Biochemist: The site on this TipAS antibiotic-recognition domain-containing protein from Eubacteriales mixes greasy, aromatic side chains with charged ones. How does a binder cover the former while accommodating the latter? We start from a 91-residue minibinder.

Target: MGEELLEVLNAAFQAGDPAGDLAQEAVKLHRQWLSYYWHSYSKEAHIGLAQMYVDDERFRAYYDQKQPGTAAFLRDAVLVFAGKKK

Starting binder: MKKLSLEELIESYKFLLLLMDAYRENSKYRNEDLLEMLIDMVSSAISQLESYDPDDPEVKELLKEFKKYKKEFTKAYEELKAEKKKKKKKQ

Predicted structure:
Amino acid sequence: MGEELLEVLNAAFQAGDPAGDLAQEAVKLHRQWLSYYWHSYSKEAHIGLAQMYVDDERFRAYYDQKQPGTAAFLRDAVLVFAGKKK
Amino acid sequence: MKKLSLEELIESYKFLLLLMDAYRENSKYRNEDLLEMLIDMVSSAISQLESYDPDDPEVKELLKEFKKYKKEFTKAYEELKAEKKKKKKKQ
């Protein structure tokens, strides 16, 4: 469920480019997991969710368990995916 | 990955429940797009869980919490839509 996402996301963070292929793959995995339960995907909702991961200590701890800043890196990658960041 | 094991489903529903707790706890996240997503997810989760064993205590607790959130978020969503509609009429 989340193990594949975290593996790809941590590797993408080590590469350091939220616009890079690996970071965008992580965003696609996150979206695929969400789509198991939701059929009305929106980029705006995805951005809001990713920002909650950064803001909420419980979600931030989950994503940052191996590398501090991973939740923020995912949020940046989602912003790139949504066309809100370069 | 078309189908998850029961354990995987329960773990994903616990993550979903935490997301709904976080949304409710901080009014700055009040957002029509997030509410639509949360309502869609909770509706799917309830439908899946209701097809399961009603005697499972984890299933019972998840259903209780998700039904509470569905009611709360549906009301909040309708209120946001009504506010948006009134704002457009004032223009």

Structural biologist: Its first two helices and their connecting loop provide most of the contact. Every structure here is computed, and every effect on binding is a prediction from the modelled interface, not a measurement.

Biochemist: What does the first trial, L19→N/E25→L, do to the binder?

Structural biologist: It is expected to hurt. In helix 1, N19 hydrogen-bonds to target Y53 but loses leucine's contact with target L49 and M52. L25 gives up a salt bridge to target R58. Either loss could matter, and the start remains the running best.

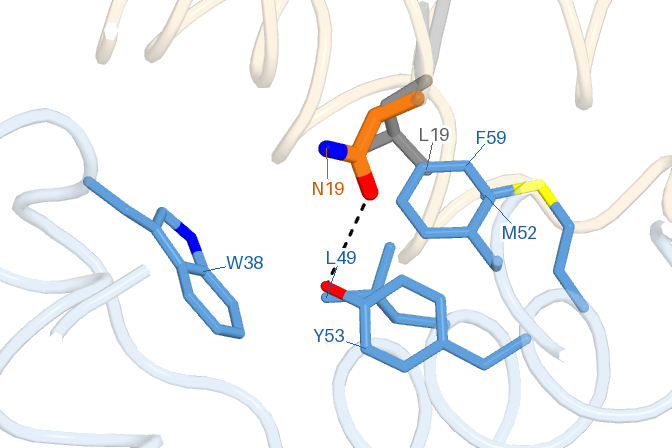
L19→N beside target L49, M52, Y53 and F59, with the old side chain gray, the new orange and the target blue. In every panel, a dashed line is a polar contact in that particular model; the text follows the consensus of the predictions, so the two can differ.

Biochemist: And M1→Q, at the binder's N-terminus?

Structural biologist: No real difference is predicted. Glutamine keeps methionine's contact with target Y36 and adds a hydrogen bond to target S35, apparently without benefit. It isn't adopted.

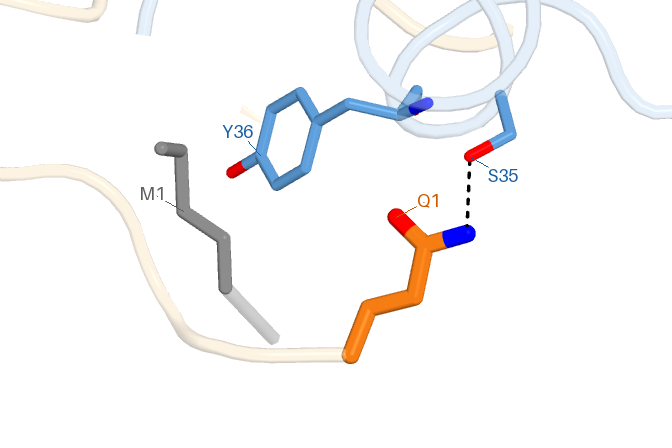
M1→Q near target S35 and Y36, with the old binder overlaid on the new pose.

Biochemist: What about Y13→M in helix 1?

Structural biologist: That is expected to help, and becomes the running best. Both side chains lie against target Y37, while binder S44 shifts its backbone hydrogen bond from target Y37 to Y36. Flexible methionine may let the helices settle more comfortably.

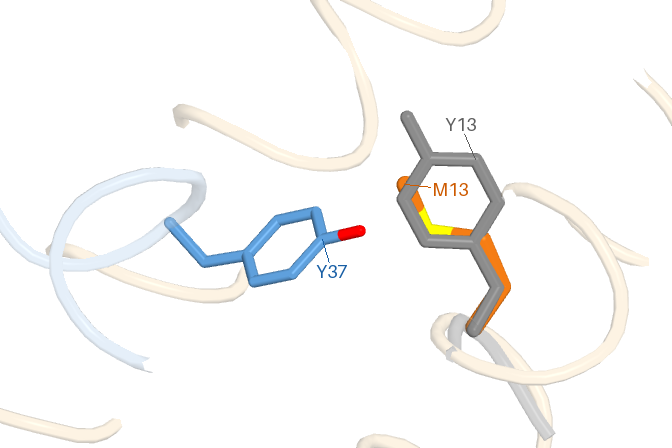
Y13→M beside target Y37.

Biochemist: How does L18→V/D33→S compare with that?

Structural biologist: The prediction is essentially level, so neither is kept. Valine touches target R58 and F59 as leucine did. In helix 2, serine retains aspartate's contacts with target E44 and A45 and adds a hydrogen bond to E44.

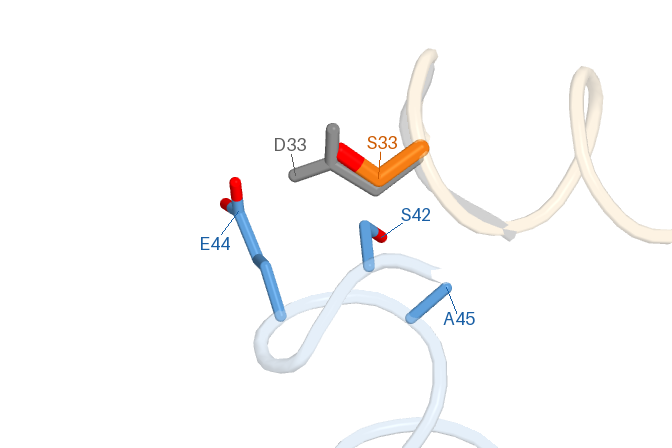
D33→S with target S42, E44 and A45.

Biochemist: Suppose the binder takes A22→D/K28→W.

Structural biologist: Expect that to hurt badly. Alanine only grazed the target; aspartate forms a salt bridge with target R58 but approaches the like-charged target D56. In the loop, tryptophan forfeits lysine's salt bridge to target D55. Repulsion and lost attraction may both contribute.

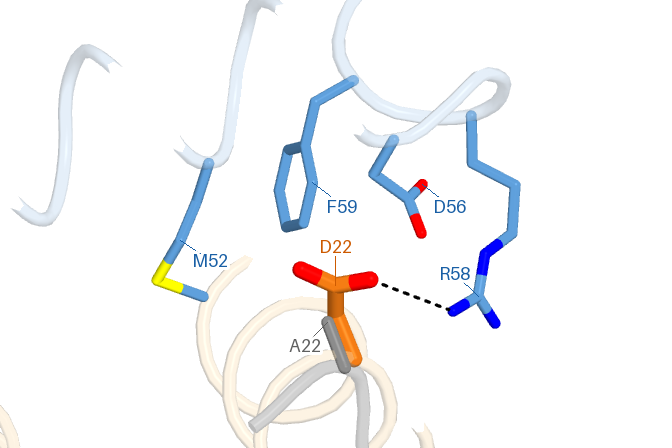
A22→D among target M52, D56, R58 and F59.

Biochemist: What happens with F15→H/Q48→D?

Structural biologist: The pair is expected to hurt. Binder F15 nestles among target W33, Y53, F59 and Y62, whereas histidine misses both tyrosines. In helix 2, aspartate loses glutamine's hydrogen bond to the target Y36 backbone and most of its contact with target Y37.

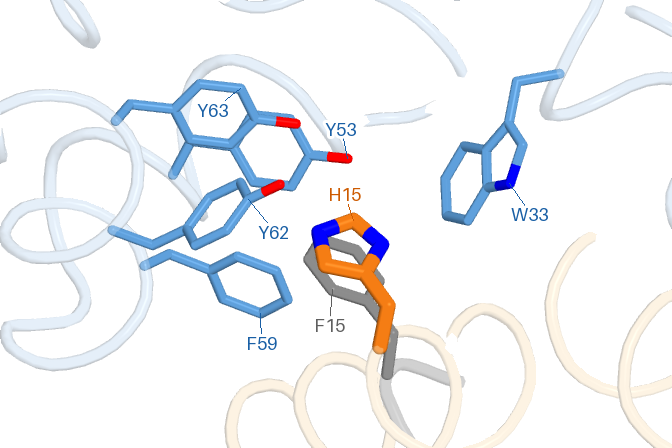
F15→H amid target W33, Y53, F59 and Y62.

Biochemist: And F15→L/L18→Y, which moves the ring along helix 1?

Structural biologist: This is expected to hurt considerably. Leucine scarcely reaches the aromatic cluster that phenylalanine filled, and Y18 keeps target F59 but loses target R58. The new ring seems no substitute, though the changes can't be separated.

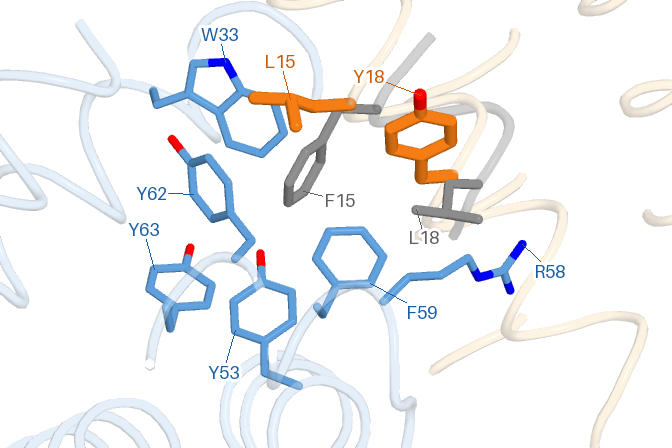
F15→L/L18→Y near target W33, Y53, R58, F59 and Y62.

Biochemist: What about adding a ring with L16→F?

Structural biologist: It is expected to hurt, although phenylalanine keeps leucine's contact with target Y37 and adds target W33. The contacts don't explain this one.

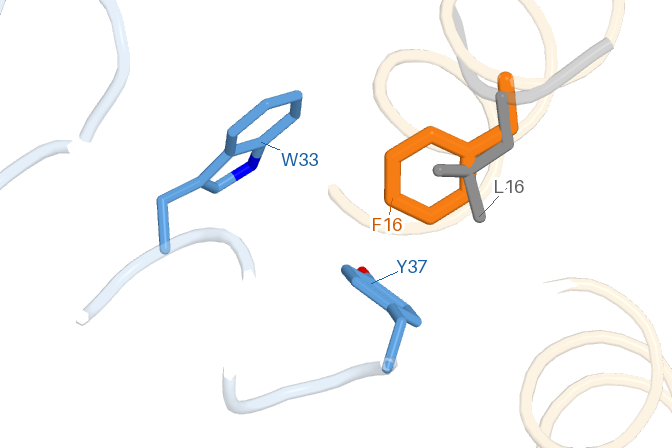
L16→F beside target W33 and Y37.

Biochemist: How does F15→H fare alone?

Structural biologist: By itself, too, it is expected to hurt. Contact with target Y53 and Y62 again disappears, suggesting that this cluster prefers a larger, less polar ring.

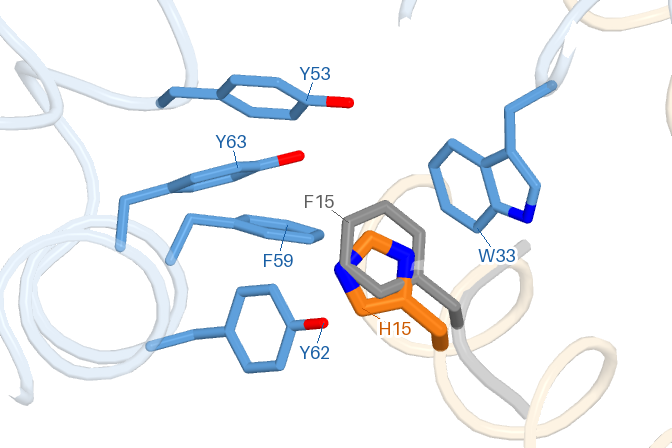
F15→H alone, with target W33, Y53, F59 and Y62.

Biochemist: Does D40→E in helix 2 matter?

Structural biologist: Hardly at all, by prediction, so it isn't kept here. Both acids rest against target W38 and hydrogen-bond to the target's loop, at the H39 and S40 backbone and the S40 side chain.

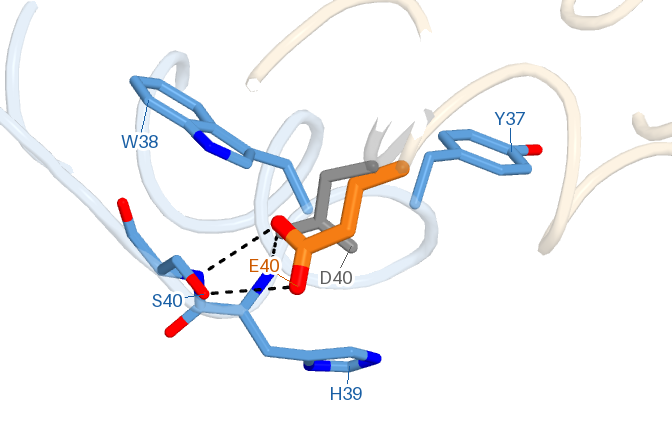
D40→E near target W38, H39 and S40.

Biochemist: And in combination, as S12→H/D40→E?

Structural biologist: Together they are expected to help, and both enter the running best. In helix 1, histidine touches and hydrogen-bonds to target W33 and Y37, as serine did, and E40 keeps its bonds to the loop. Since D40→E alone was neutral, histidine probably supplies the gain, perhaps by covering those rings more fully.

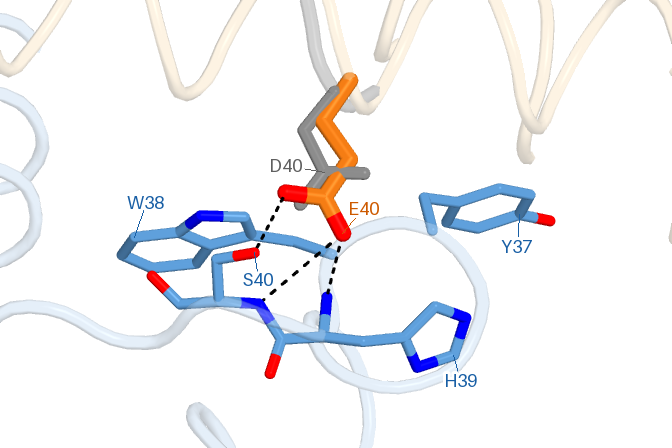
D40→E, from the paired trial, beside target W38, H39 and S40.

Biochemist: Where does L19→Y/S44→D take us?

Structural biologist: It is expected to hurt. Tyrosine keeps leucine's contacts, adds target W33 and hydrogen-bonds to target Y53, but binder F15 loses Y53, possibly through crowding. In helix 2, aspartate puts a charge against target Y37, where serine was neutral.

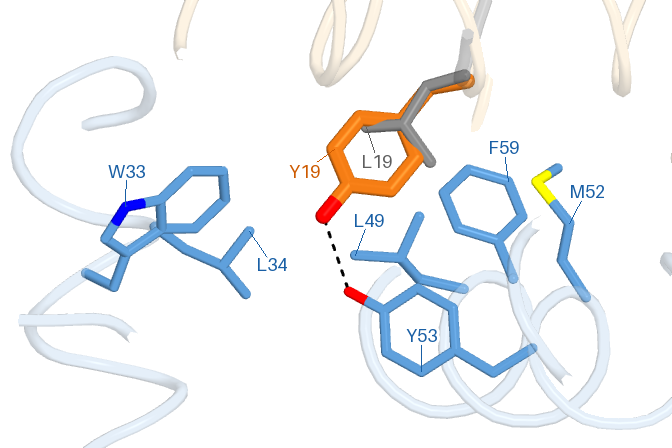
L19→Y among target W33, L49, Y53 and F59.

Biochemist: What of E25→Q/M37→F?

Structural biologist: Those are expected to hurt substantially. Glutamine drops the salt bridge to target R58. In helix 2, phenylalanine keeps methionine's contacts with target W38, A45 and L49 and reaches target L34, but binder M41 loses W38. The rigid ring may displace its neighbor, though the missing charge could also be responsible.

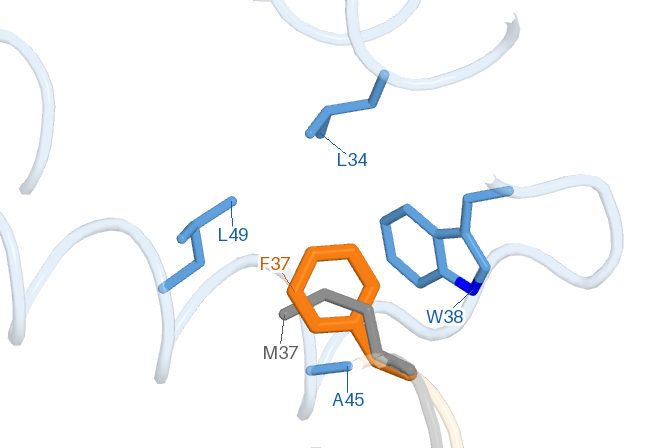
M37→F among target L34, W38, A45 and L49.

Biochemist: And Y29→R, in the binder's loop?

Structural biologist: The change is expected to hurt. Tyrosine lay against target M52 and hydrogen-bonded to target D55; arginine finds no stable partner, and binder K28 loses its salt bridge. The ring probably helps seat this loop.

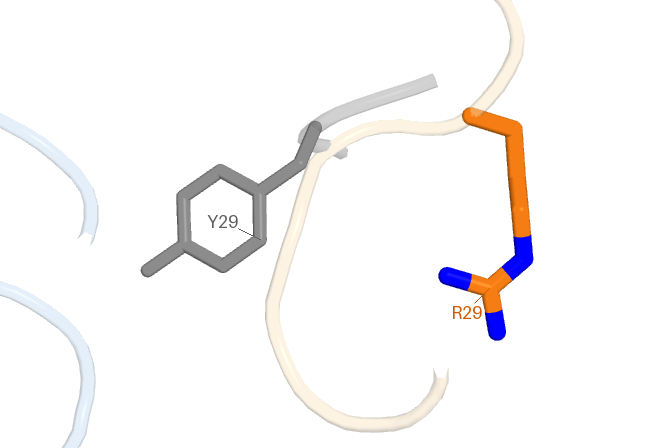
Y29→R, with the old binder overlaid on the new pose and no target residue near enough to draw.

Biochemist: How about Y29→N/E40→R?

Structural biologist: That combination is expected to hurt severely. Asparagine only brushes target M52, and binder K28 again loses its salt bridge. Arginine still touches target W38 but drops the hydrogen bonds to target H39 and S40, plausibly because backbone NH groups need an acceptor.

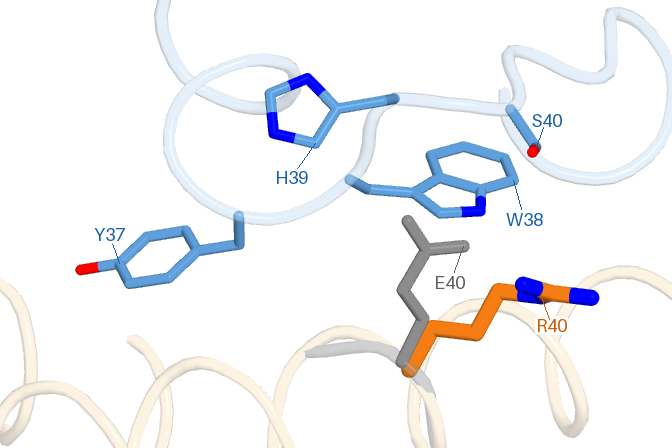
E40→R beside target W38, H39 and S40.

Biochemist: What comes of M1→Q/D33→A?

Structural biologist: They are expected to help, and both join the running best. Glutamine now only skims target Y36, while alanine keeps aspartate's contacts with target E44 and A45. Removing an acid beside E44 may contribute, and alanine suits a helix. But serine also removed that acid, alongside L18→V, without gain, and D33→A never appears alone, so the cause is uncertain.

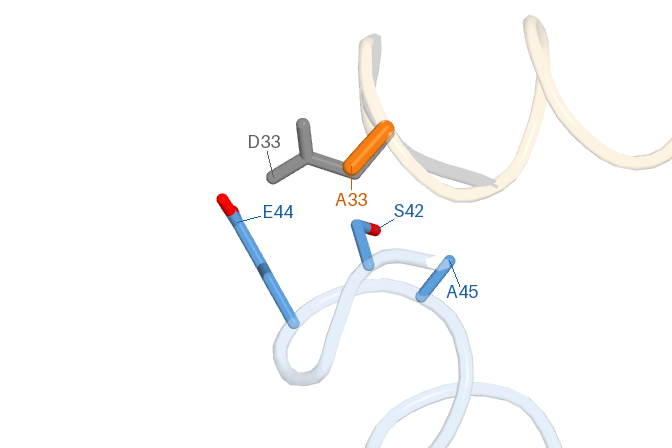
D33→A near target S42, E44 and A45.

Biochemist: What about A45→I in the binder's helix 2?

Structural biologist: It is expected to hurt. Alanine had no consistent target contact; isoleucine reaches target Y37, but binder S44 loses its hydrogen bond to the target Y36 backbone. The branched side chain may disturb the local fit.

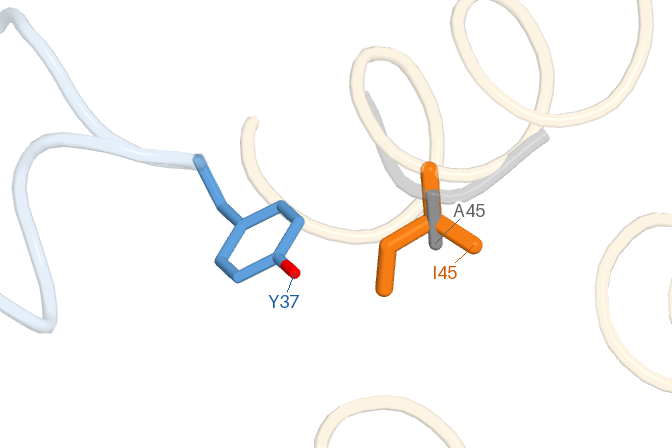
Binder A45→I beside target Y37.

Biochemist: And L18→M/A45→I?

Structural biologist: That is also expected to hurt. Methionine keeps leucine's contacts with target R58 and F59, and isoleucine again meets target Y37. Binder M13 loses Y37, and binder H12 trades its earlier hydrogen bonds for one to the target W33 backbone. Isoleucine alone could account for the setback.

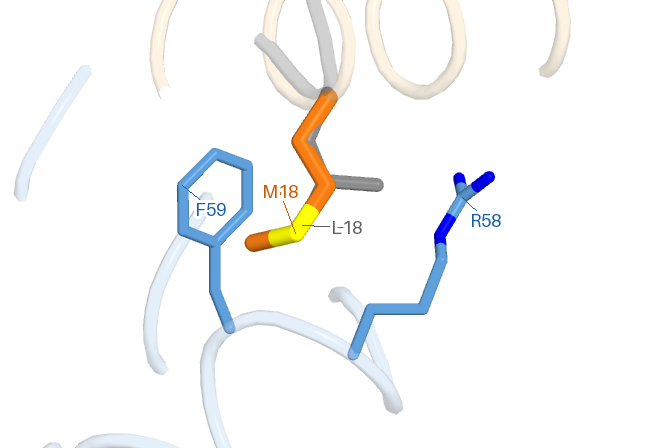
L18→M beside target R58 and F59.

Biochemist: Which design comes out best overall?

Structural biologist: The one carrying M1→Q/S12→H/Y13→M/D33→A/D40→E. It is predicted to bind far better than the start, with a confidently modelled interface.

Final binder: QKKLSLEELIEHMKFLLLLMDAYRENSKYRNEALLEMLIEMVSSAISQLESYDPDDPEVKELLKEFKKYKKEFTKAYEELKAEKKKKKKKQ

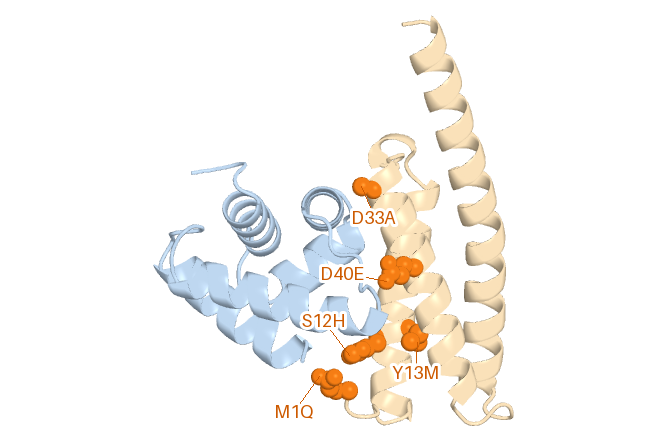
The final complex, target pale blue and binder pale orange, with changed side chains as orange spheres.

Biochemist: So what does this target want from a binder?

Structural biologist: The predictions favor binder F15 in the target's aromatic cluster, with H12, M13 and L16 around target W33 and Y37. Binder Y29 should keep its ring against target M52. Less directly, paired changes support binder L19 and M37 over target L49, an acid at binder position 40 facing the target's loop, and alanine at binder position 33. They also support keeping the salt bridges from binder E25 to target R58 and binder K28 to target D55.

The predictions discourage extra bulk at binder positions 16 and 45, and possibly 19 and 37, as well as a new acid beside target D56. Added contacts alone are a poor guide: changes that gain them can still be expected to hurt, often as neighboring contacts are lost.